A binder for this site on the bacterial protein ApaG has to cover a face of β-strands and bordering loops where aromatic and aliphatic side chains lie among serines, threonines and glutamates. The chemical problem is to bury the greasy groups while leaving the polar ones either a partner or access to water.

Target sequence: MPQSEATTRGVRVHVSSEYSPAHSEPSRREWFFLYTVTIGNEGDRTVQLLQRHWVITDATGHIEEVRGPGVVGQQPVLRPGESFEYTSGCPLKTPFGSMHGSYQMLLDGGELFEAEIASFALSEPSTEH

Starting nanobody: EVQVVESGGGLVQPGGSLRLSCAASGFSPRVIMIQVGWYRQAPGNQHERVAIISRRGRTQYPDSVKGRFTISRDNAKNTGYLQMNSLKSEDTAVYYCATALLLVGKKHETYWGQGTQVTVSS

Here is the predicted structure of the unmutated complex.
């Protein structure tokens, strides 16, 4: 299972991805991947997730960017020690690719910073033999 | 069409239990229930989140219900549940299920049910 993890100013972002055969149709060039993000506040100040930025690269090298407010319709507020977990999906026109990006976080003093989302793979499992 | 329907509300005495259900229906294989949340609203109050469960089963509860309420989900049936034990009069409210649904090829959509009344009264 492809995974990534990065910590920025105490905000830990872990992502794992999985191929979804039930929602894919390779004969129509449709590959669908689920990714689960866990965002943990390991710092000593409250943070709030305001915006997301995703960079999605397919196997041909084509890049798509997604920007928007929040995640799954929410802008979670995380006190020290709290975490938030969500799952979302990414369609590709190729059987593999990658994602990376950042979350815009607001500290309780009003400072903004970008929490890194380290690159992780999106991959259809190989069938051997 | 996708629909979200709550059930299981009713009248119960203090100390009693109820189990609420939240079913997503009318959907195809292209719909994934990625989060289930239960919210409640008493007259004159803002609504309060009382439970949330992620697709992988991580749960969160406010202190007001922790230890008394348990959220669960059946991913095969696209159904969420709220087991409410040791009910108190202050739990009287309309309970709403909110589901975050992922439509393959589209953005997330949050769907709310119409609500189910829970009344705790002796």
């Amino acid at each position: 299972m492809p995974q990534s993890e990065a910590t920025t100013r105490g905000v830990r972002v872990h992502v794992s991805s999985e191929y979804s055969p039930a929602h894919s149709e390779p004969s129509r060039r449709e590959w669908f991947f689920l990714y689960t993000v866990t965002i943990g506040n390991e710092g000593d100040r409250t943070v709030q997730l305001l915006q997301r930025h995703w960079v999605i690269t397919d196997a041909t090298g084509h890049i798509e960017e997604v920007r928007g407010p929040g995640v799954v319709g929410q802008q979670p507020v995380l006190r020290p020690g709290e975490s938030f977990e969500y799952t979302s999906g990414c369609p590709l026109k190729t059987p593999f690719g990658s994602m990376h990006g950042s979350y815009q976080m607001l500290l309780d003093g009003g400072e903004l910073f970008e929490a890194e989302i380290a690159s992780f793979a999106l991959s259809e499992p190989s069938t051997e033999h | 069409e996708v629909q979200v329907v709550e059930s299981g509300g009713g009248l119960v005495q203090p100390g009693g239990s109820l189990r609420l259900s939240c079913a997503a229906s009318g959907f195809s294989p292209r719909v994934i229930m990625i989060q289930v949340g239960w919210y409640r609203q008493a007259p004159g109050n803002q609504h309060e989140r009382v439970a949330i469960i992620s697709r992988r089963g991580r749960t969160q509860y406010p202190d007001s219900v922790k230890g008394r309420f348990t959220i669960s989900r059946d991913n095969a049936k696209n159904t969420g549940y709220l087991q409410m034990n040791s009910l108190k009069s202050e739990d009287t409210a309309v309970y709403y299920c909110a589901t975050a649904l992922l439509l393959v090829g589209k953005k997330h959509e949050t769907y709310w049910g119409q609500g189910t009344q829970v009344t705790v009264s002796s």

All structures and binding effects here were predicted from modelled interfaces, not measured. Residues are numbered sequentially along each chain, not by an antibody scheme, and belong to the nanobody unless assigned to the target. Each mutant was made from, and compared with, the best design so far, called the baseline.

The first swap, R30P, replaced a CDR1 arginine that grazed target H23. With this swap made, binding was predicted to be poorer, and the baseline stood. No reliable pose emerged, but proline may have restricted the loop's backbone, or the positive charge may have been missed.

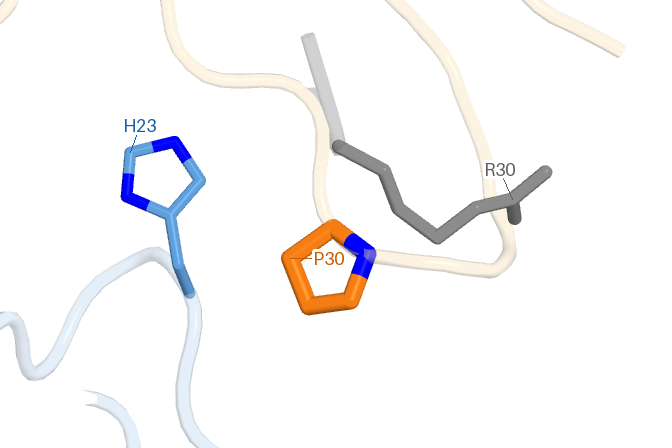
R30P is shown near target H23, with the old side chain gray, the new one orange and target residues blue. The close-ups each come from a single predicted structure, whose polar contacts are dashed; the description keeps to bonds found in a majority of the models.

R55L and H108K together changed a CDR2 arginine resting on target T87 and a CDR3 histidine resting on target V72. Due to the pair, the predicted interaction was severely undermined, and neither was kept. The mutant could not be placed with confidence. A charged lysine beside a valine could be costly, though this mutant could not separate the two effects.

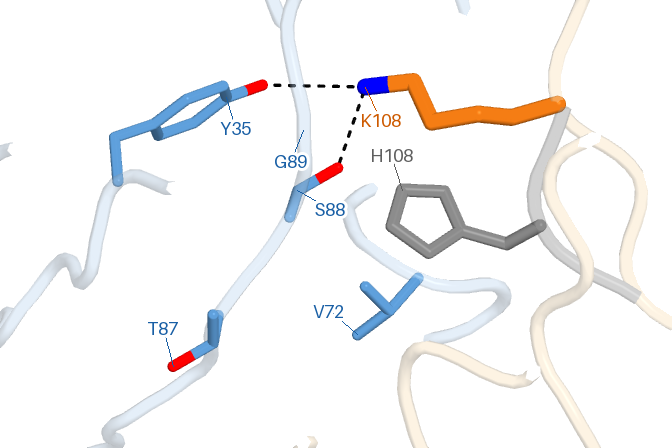
H108K is shown with target Y35, V72, T87, S88 and G89.

S54T added a methyl group to a CDR2 serine hydrogen-bonded to target E85. The modelled complex stayed about as stable as before, so serine remained. Threonine kept the bond and also leaned against that glutamate, while Q35 lost its hydrogen bond to target Q74. The position seemed to accept either small hydroxyl side chain.

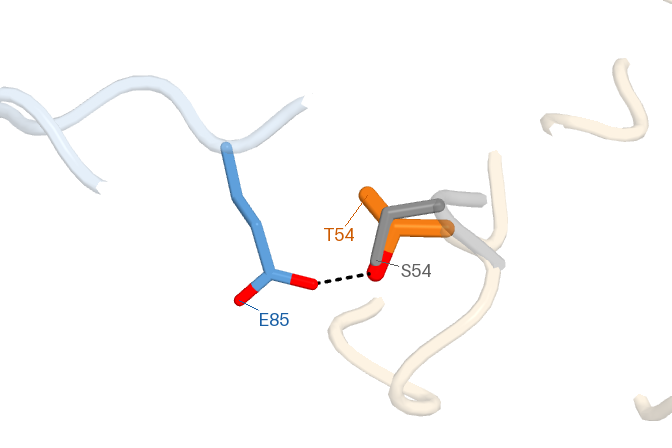
S54T is shown beside target E85.

R58S shortened a CDR2 arginine that lay against target E85. With serine there, binding was predicted to be far better, and the mutant became the baseline. S58 still touched the glutamate. I32 gained contact with target L34, framework Y39 hydrogen-bonded to target Q74, and Q35 switched from that glutamine to the backbone of target V72, although R56 lost its bond to target S16. Removing bulk probably let the nanobody settle more comfortably.

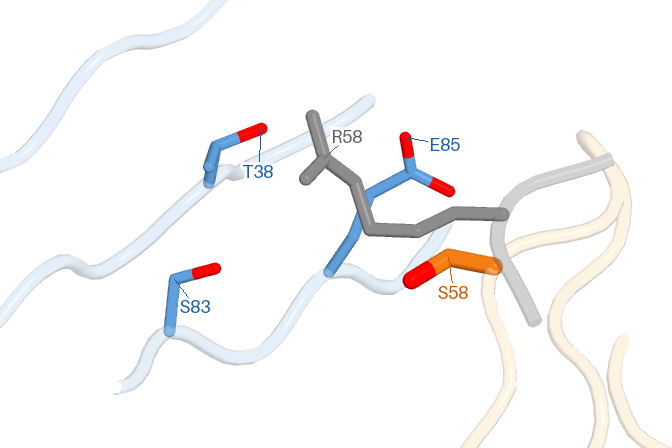
R58S is shown with target T38, S83 and E85.

The next mutant combined I32N, at a CDR1 isoleucine touching target H23 and L34, with S54D, at the serine bonded to target E85. Due to these swaps, the computed interaction was greatly undermined, and both were dropped. No dependable pose was available. Lost hydrophobic contact and repulsion between carboxylates were both plausible causes.

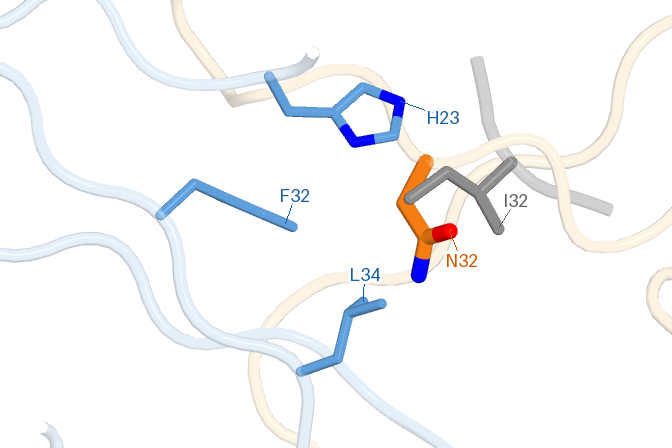
I32N is shown with target H23, F32 and L34.

R56F replaced a CDR2 arginine that formed a salt bridge with target E18 and both touched and hydrogen-bonded to target T36. Owing to this swap, the complex was predicted to weaken sharply, and arginine stayed. The binding geometry was uncertain, but a rigid aromatic ring may have fitted this polar patch poorly.

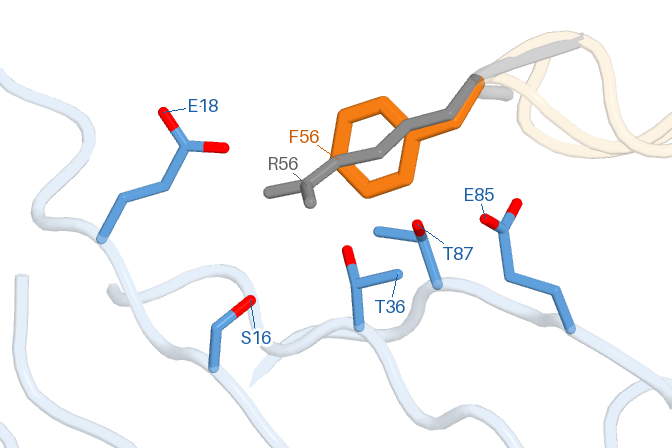
R56F, laid onto the earlier design's pose, is shown with target S16, E18, T36, E85 and T87.

I34V trimmed a CDR1 isoleucine that only brushed target V72 and T87. With valine there, predicted binding was poorer, and the baseline held. Valine brushed the same residues, while Q35 returned from the target's V72 backbone to its Q74, and R56 regained target S16. These contacts did not readily explain the loss.

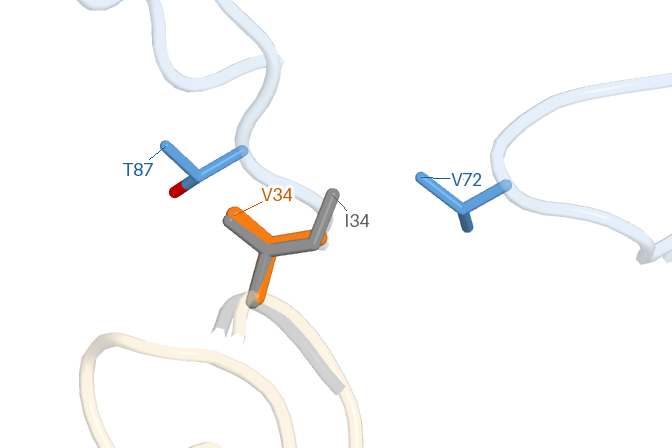
I34V is shown with target V72 and T87.

R30H and S54K altered the arginine skimming target H23 and the serine bonded to target E85. Due to the two swaps, the predicted interaction was badly undermined, and they were discarded. No trustworthy pose resulted. Although lysine complements glutamate in charge, it may have been too long here, and losing R30 may also have mattered.

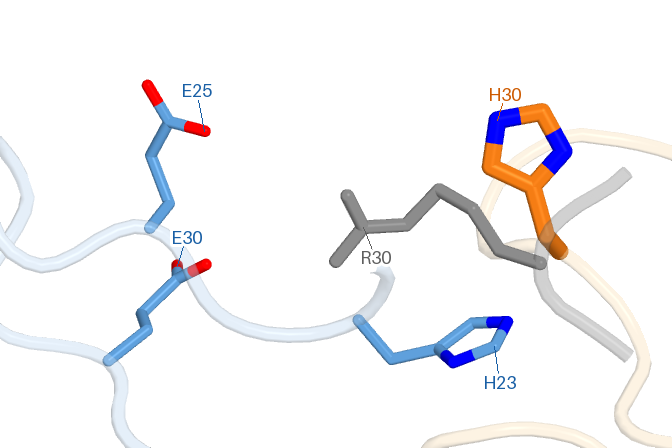
R30H is shown with target H23, E25 and E30.

In CDR2, I52S shrank an isoleucine nestled against target Q74 and F84, while R55Q replaced the arginine on target T87. Owing to these swaps, the modelled complex weakened greatly, and neither was retained. Q55 still met the threonine, but S52 scarcely reached its partners, and the hydrogen bonds from Q35 and Y39 disappeared. New contacts from I34 and A100 apparently could not offset the gap at position 52, though neither swap was tested alone.

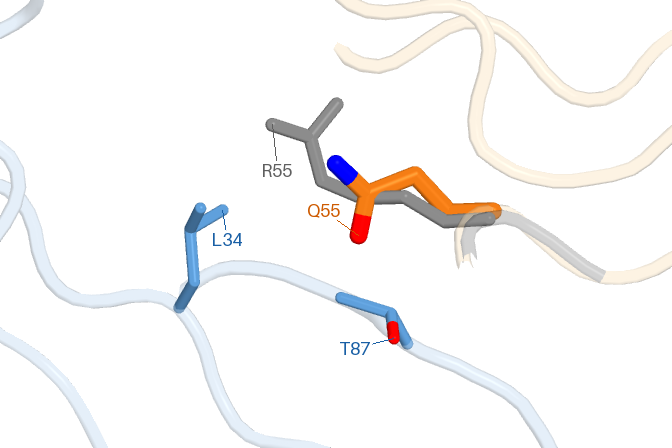
R55Q is shown with target L34 and T87.

Q35Y enlarged a CDR1 glutamine bonded to the backbone of target V72, and R56H replaced the arginine engaging target E18 and T36. With both made, binding was expected to be far poorer, so the baseline remained. Without a credible pose, one could only suspect that either ring, or both, fitted badly where flexible side chains had been.

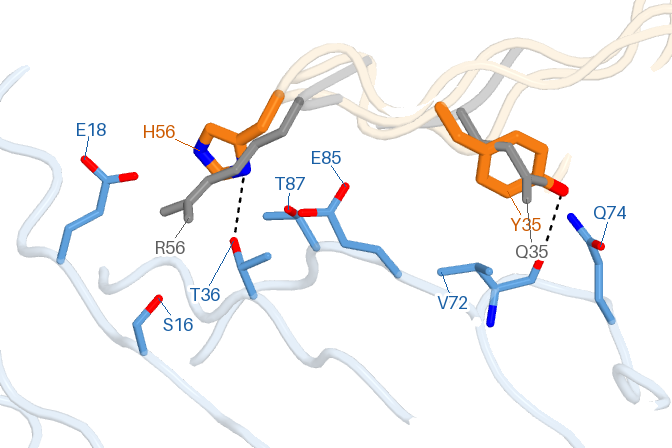
R56H and Q35Y are shown with target residues including E18, T36, V72 and Q74.

P29S changed a CDR1 proline with no lasting target contact, and Q60N shortened a CDR2 glutamine that bonded to the backbone of target S83 and touched target F84. Due to this pair, the predicted interaction was reinforced, and both entered the baseline. S29 stayed clear of the target, and N60 kept only the backbone bond. I34 now pressed on target V72, while Q35 regained target Q74 and R56 regained target S16. A freer loop or a shorter amide may have improved the seating.

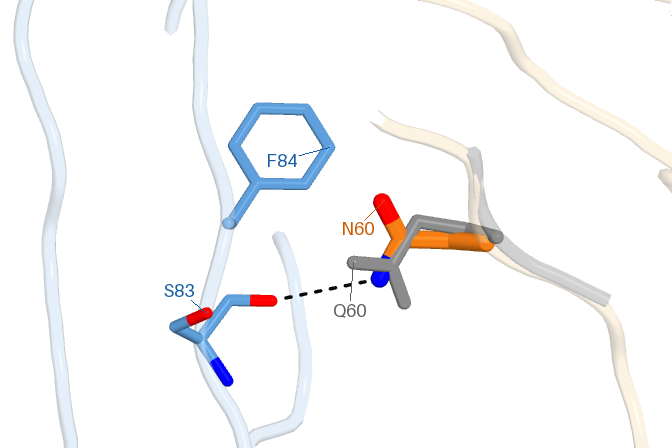
Q60N is shown with target S83 and F84.

G105S and K106G changed neighboring CDR3 residues, neither in steady contact with the target. Owing to these swaps, the complex was predicted to strengthen, and the mutant became the baseline. S105 grazed target P91, and G106 lightly touched target F32, S88, G89 and P91. R30 gained a hydrogen bond to the backbone of target H23 as V104 left that histidine, and L102 met target S88. Shifting the glycine or removing the lysine perhaps let the loop lie closer.

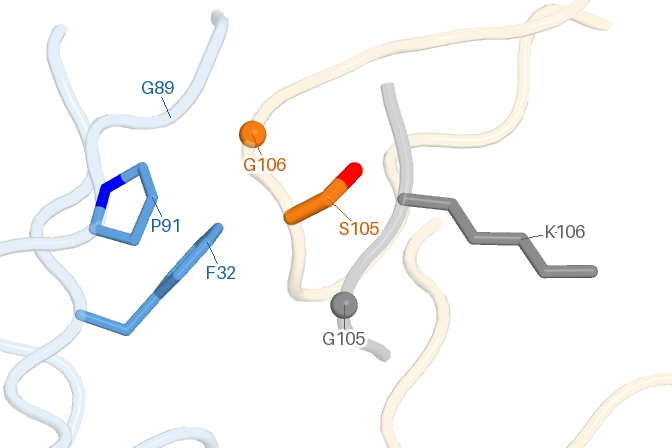
K106G and G105S are shown with target F32, G89 and P91, the earlier binder laid onto the mutant's pose.

L102Y replaced a CDR3 leucine seated against target F32, S88 and G89. With tyrosine there, predicted binding was far poorer, and leucine stayed. Y102 touched target F32 and G89 and even hydrogen-bonded to the latter's backbone. However, R30 lost its backbone bond, I32 left target L34 and I34 left target V72. Despite some new contacts elsewhere, the larger ring seemed to push CDR1 out of place.

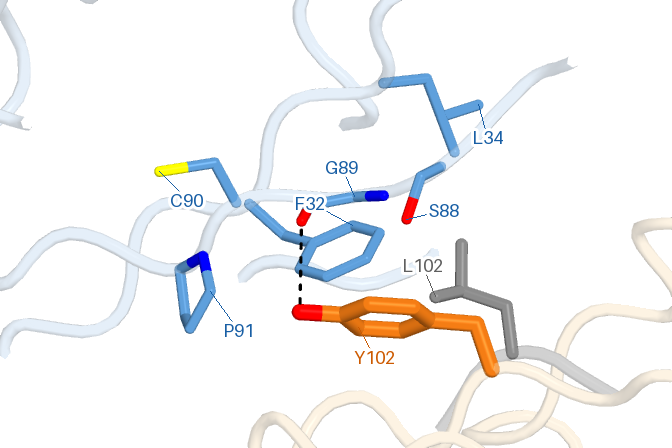
L102Y is shown with target F32, L34, S88, G89, C90 and P91.

V31A trimmed a CDR1 valine that had no regular target partner, and R55L replaced the arginine on target T87, by now also salt-bridged to target E18. The computed interaction was essentially undisturbed, and the baseline was unchanged. Leucine kept the threonine contact without the salt bridge, suggesting that the charge was dispensable. This cast suspicion on H108K in the earlier pair, although the baseline had since changed.

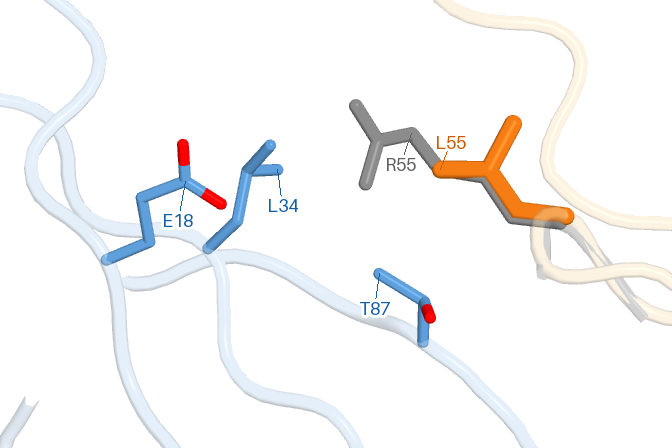
R55L is shown with target E18, L34 and T87.

I34L reshaped the isoleucine touching target V72 and T87, while N60T replaced the asparagine bonded to the backbone of target S83. Owing to these swaps, the modelled complex weakened steeply, and both were set aside. L34 held only target T87, and T60 had no stable contact. Q35 also lost its bond to target Q74, and I52 left target F84. Altered branching, the missing amide or both could have been responsible.

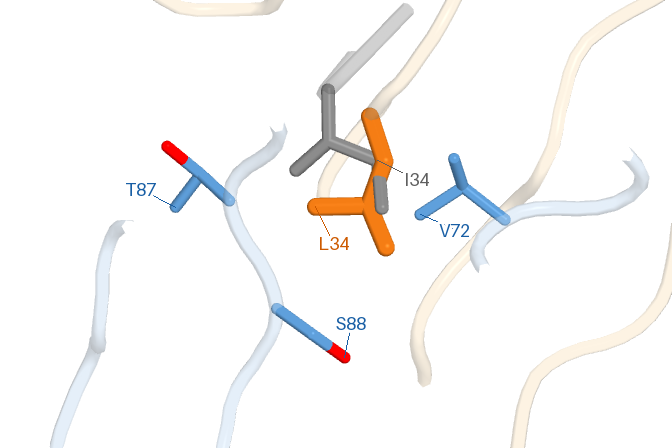
I34L is shown with target V72, T87 and S88.

R56L removed the arginine bonded to target S16, E18 and T36, and H108M replaced the histidine on target V72. With both made, binding was predicted to be comparable, and the baseline stood. L56 rested on target T36 and M108 on target V72. The arginine's polar bonds therefore appeared replaceable by aliphatic contact, unless methionine had masked their loss.

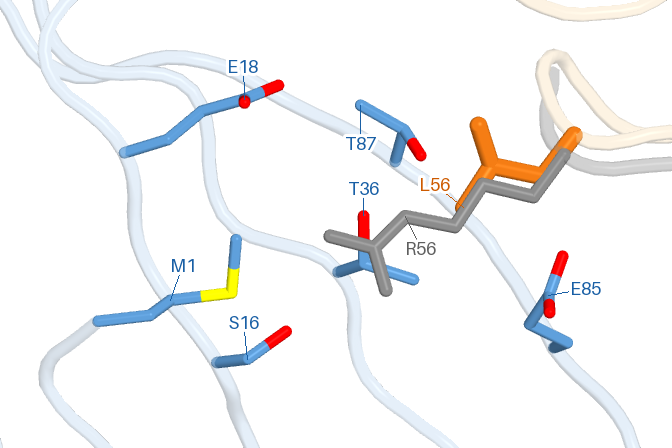
R56L is shown with target M1, S16, E18, T36, E85 and T87.

V104F and G106I enlarged CDR3 residues that only skimmed the area around target F32 and P91. The predicted interaction was about as strong as before, and neither swap was adopted. F104 lay against target E30, W31, F32 and P91, and I106 reached target I56, V66 and C90. Meanwhile I34 lost its hold on target V72 and T87, so gains in CDR3 may have been paid for in CDR1.

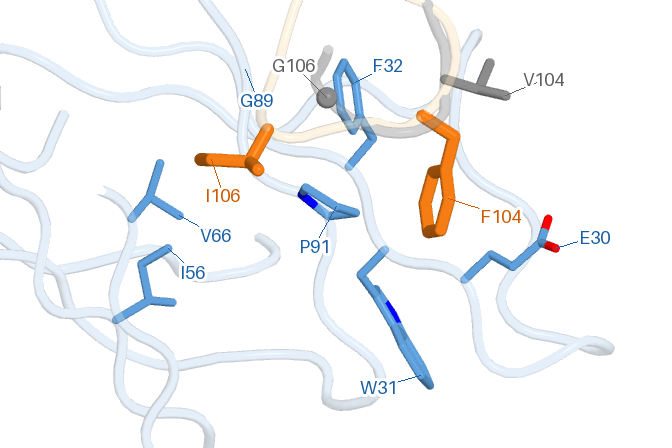
G106I and V104F are shown with target E30, W31, F32, I56, V66, G89 and P91.

The best design overall carried P29S, R58S, Q60N, G105S and K106G, and was predicted to bind far better than the start, with a confidently modelled interface.

Final nanobody: EVQVVESGGGLVQPGGSLRLSCAASGFSSRVIMIQVGWYRQAPGNQHERVAIISRRGSTNYPDSVKGRFTISRDNAKNTGYLQMNSLKSEDTAVYYCATALLLVSGKHETYWGQGTQVTVSS

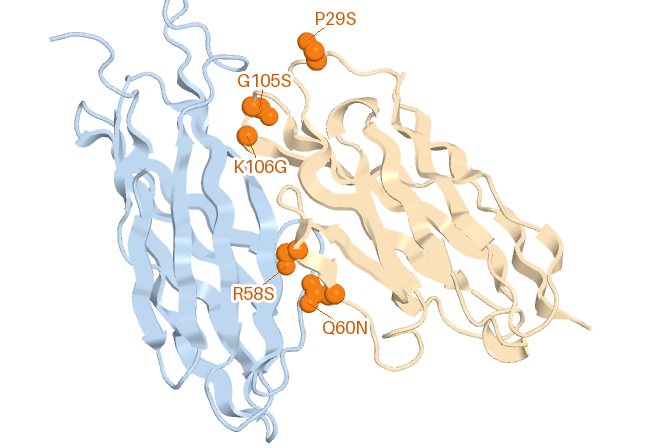
The whole final complex is shown with the target pale blue, the binder pale orange and side chains that differ from the start as orange spheres.

Against this target, the predictions favored aliphatic side chains at the main packing positions: I32 on target H23 and L34, I34 on target V72 and T87, I52 on target Q74 and F84, and L102 on target F32, S88 and G89. Polar partners surrounded them, with R30 bonding to the target's H23 backbone, N60 to its S83 backbone, and Q35, Y39 and R49 to its Q74.

Beside target E85, the predictions favored small hydroxyl residues at positions 54 and 58, with R58S giving the only gain traceable to a single swap. The S29 and N60 pair helped, as did the S105 and G106 pair. Positions 55 and 56 each tolerated leucine, and position 108 methionine, in particular double mutants, so contact there seemed to matter more than salt bridges.

The changes to avoid were proline at 30, valine at 34, phenylalanine at 56 and tyrosine at 102. Charge at 54, lysine at 108 and small polar residues at 32 or 52 were also suspect, though seen only in pairs. Overall, the predictions favored side chains that let all three loops sit on the target together over larger ones that added contact in one place.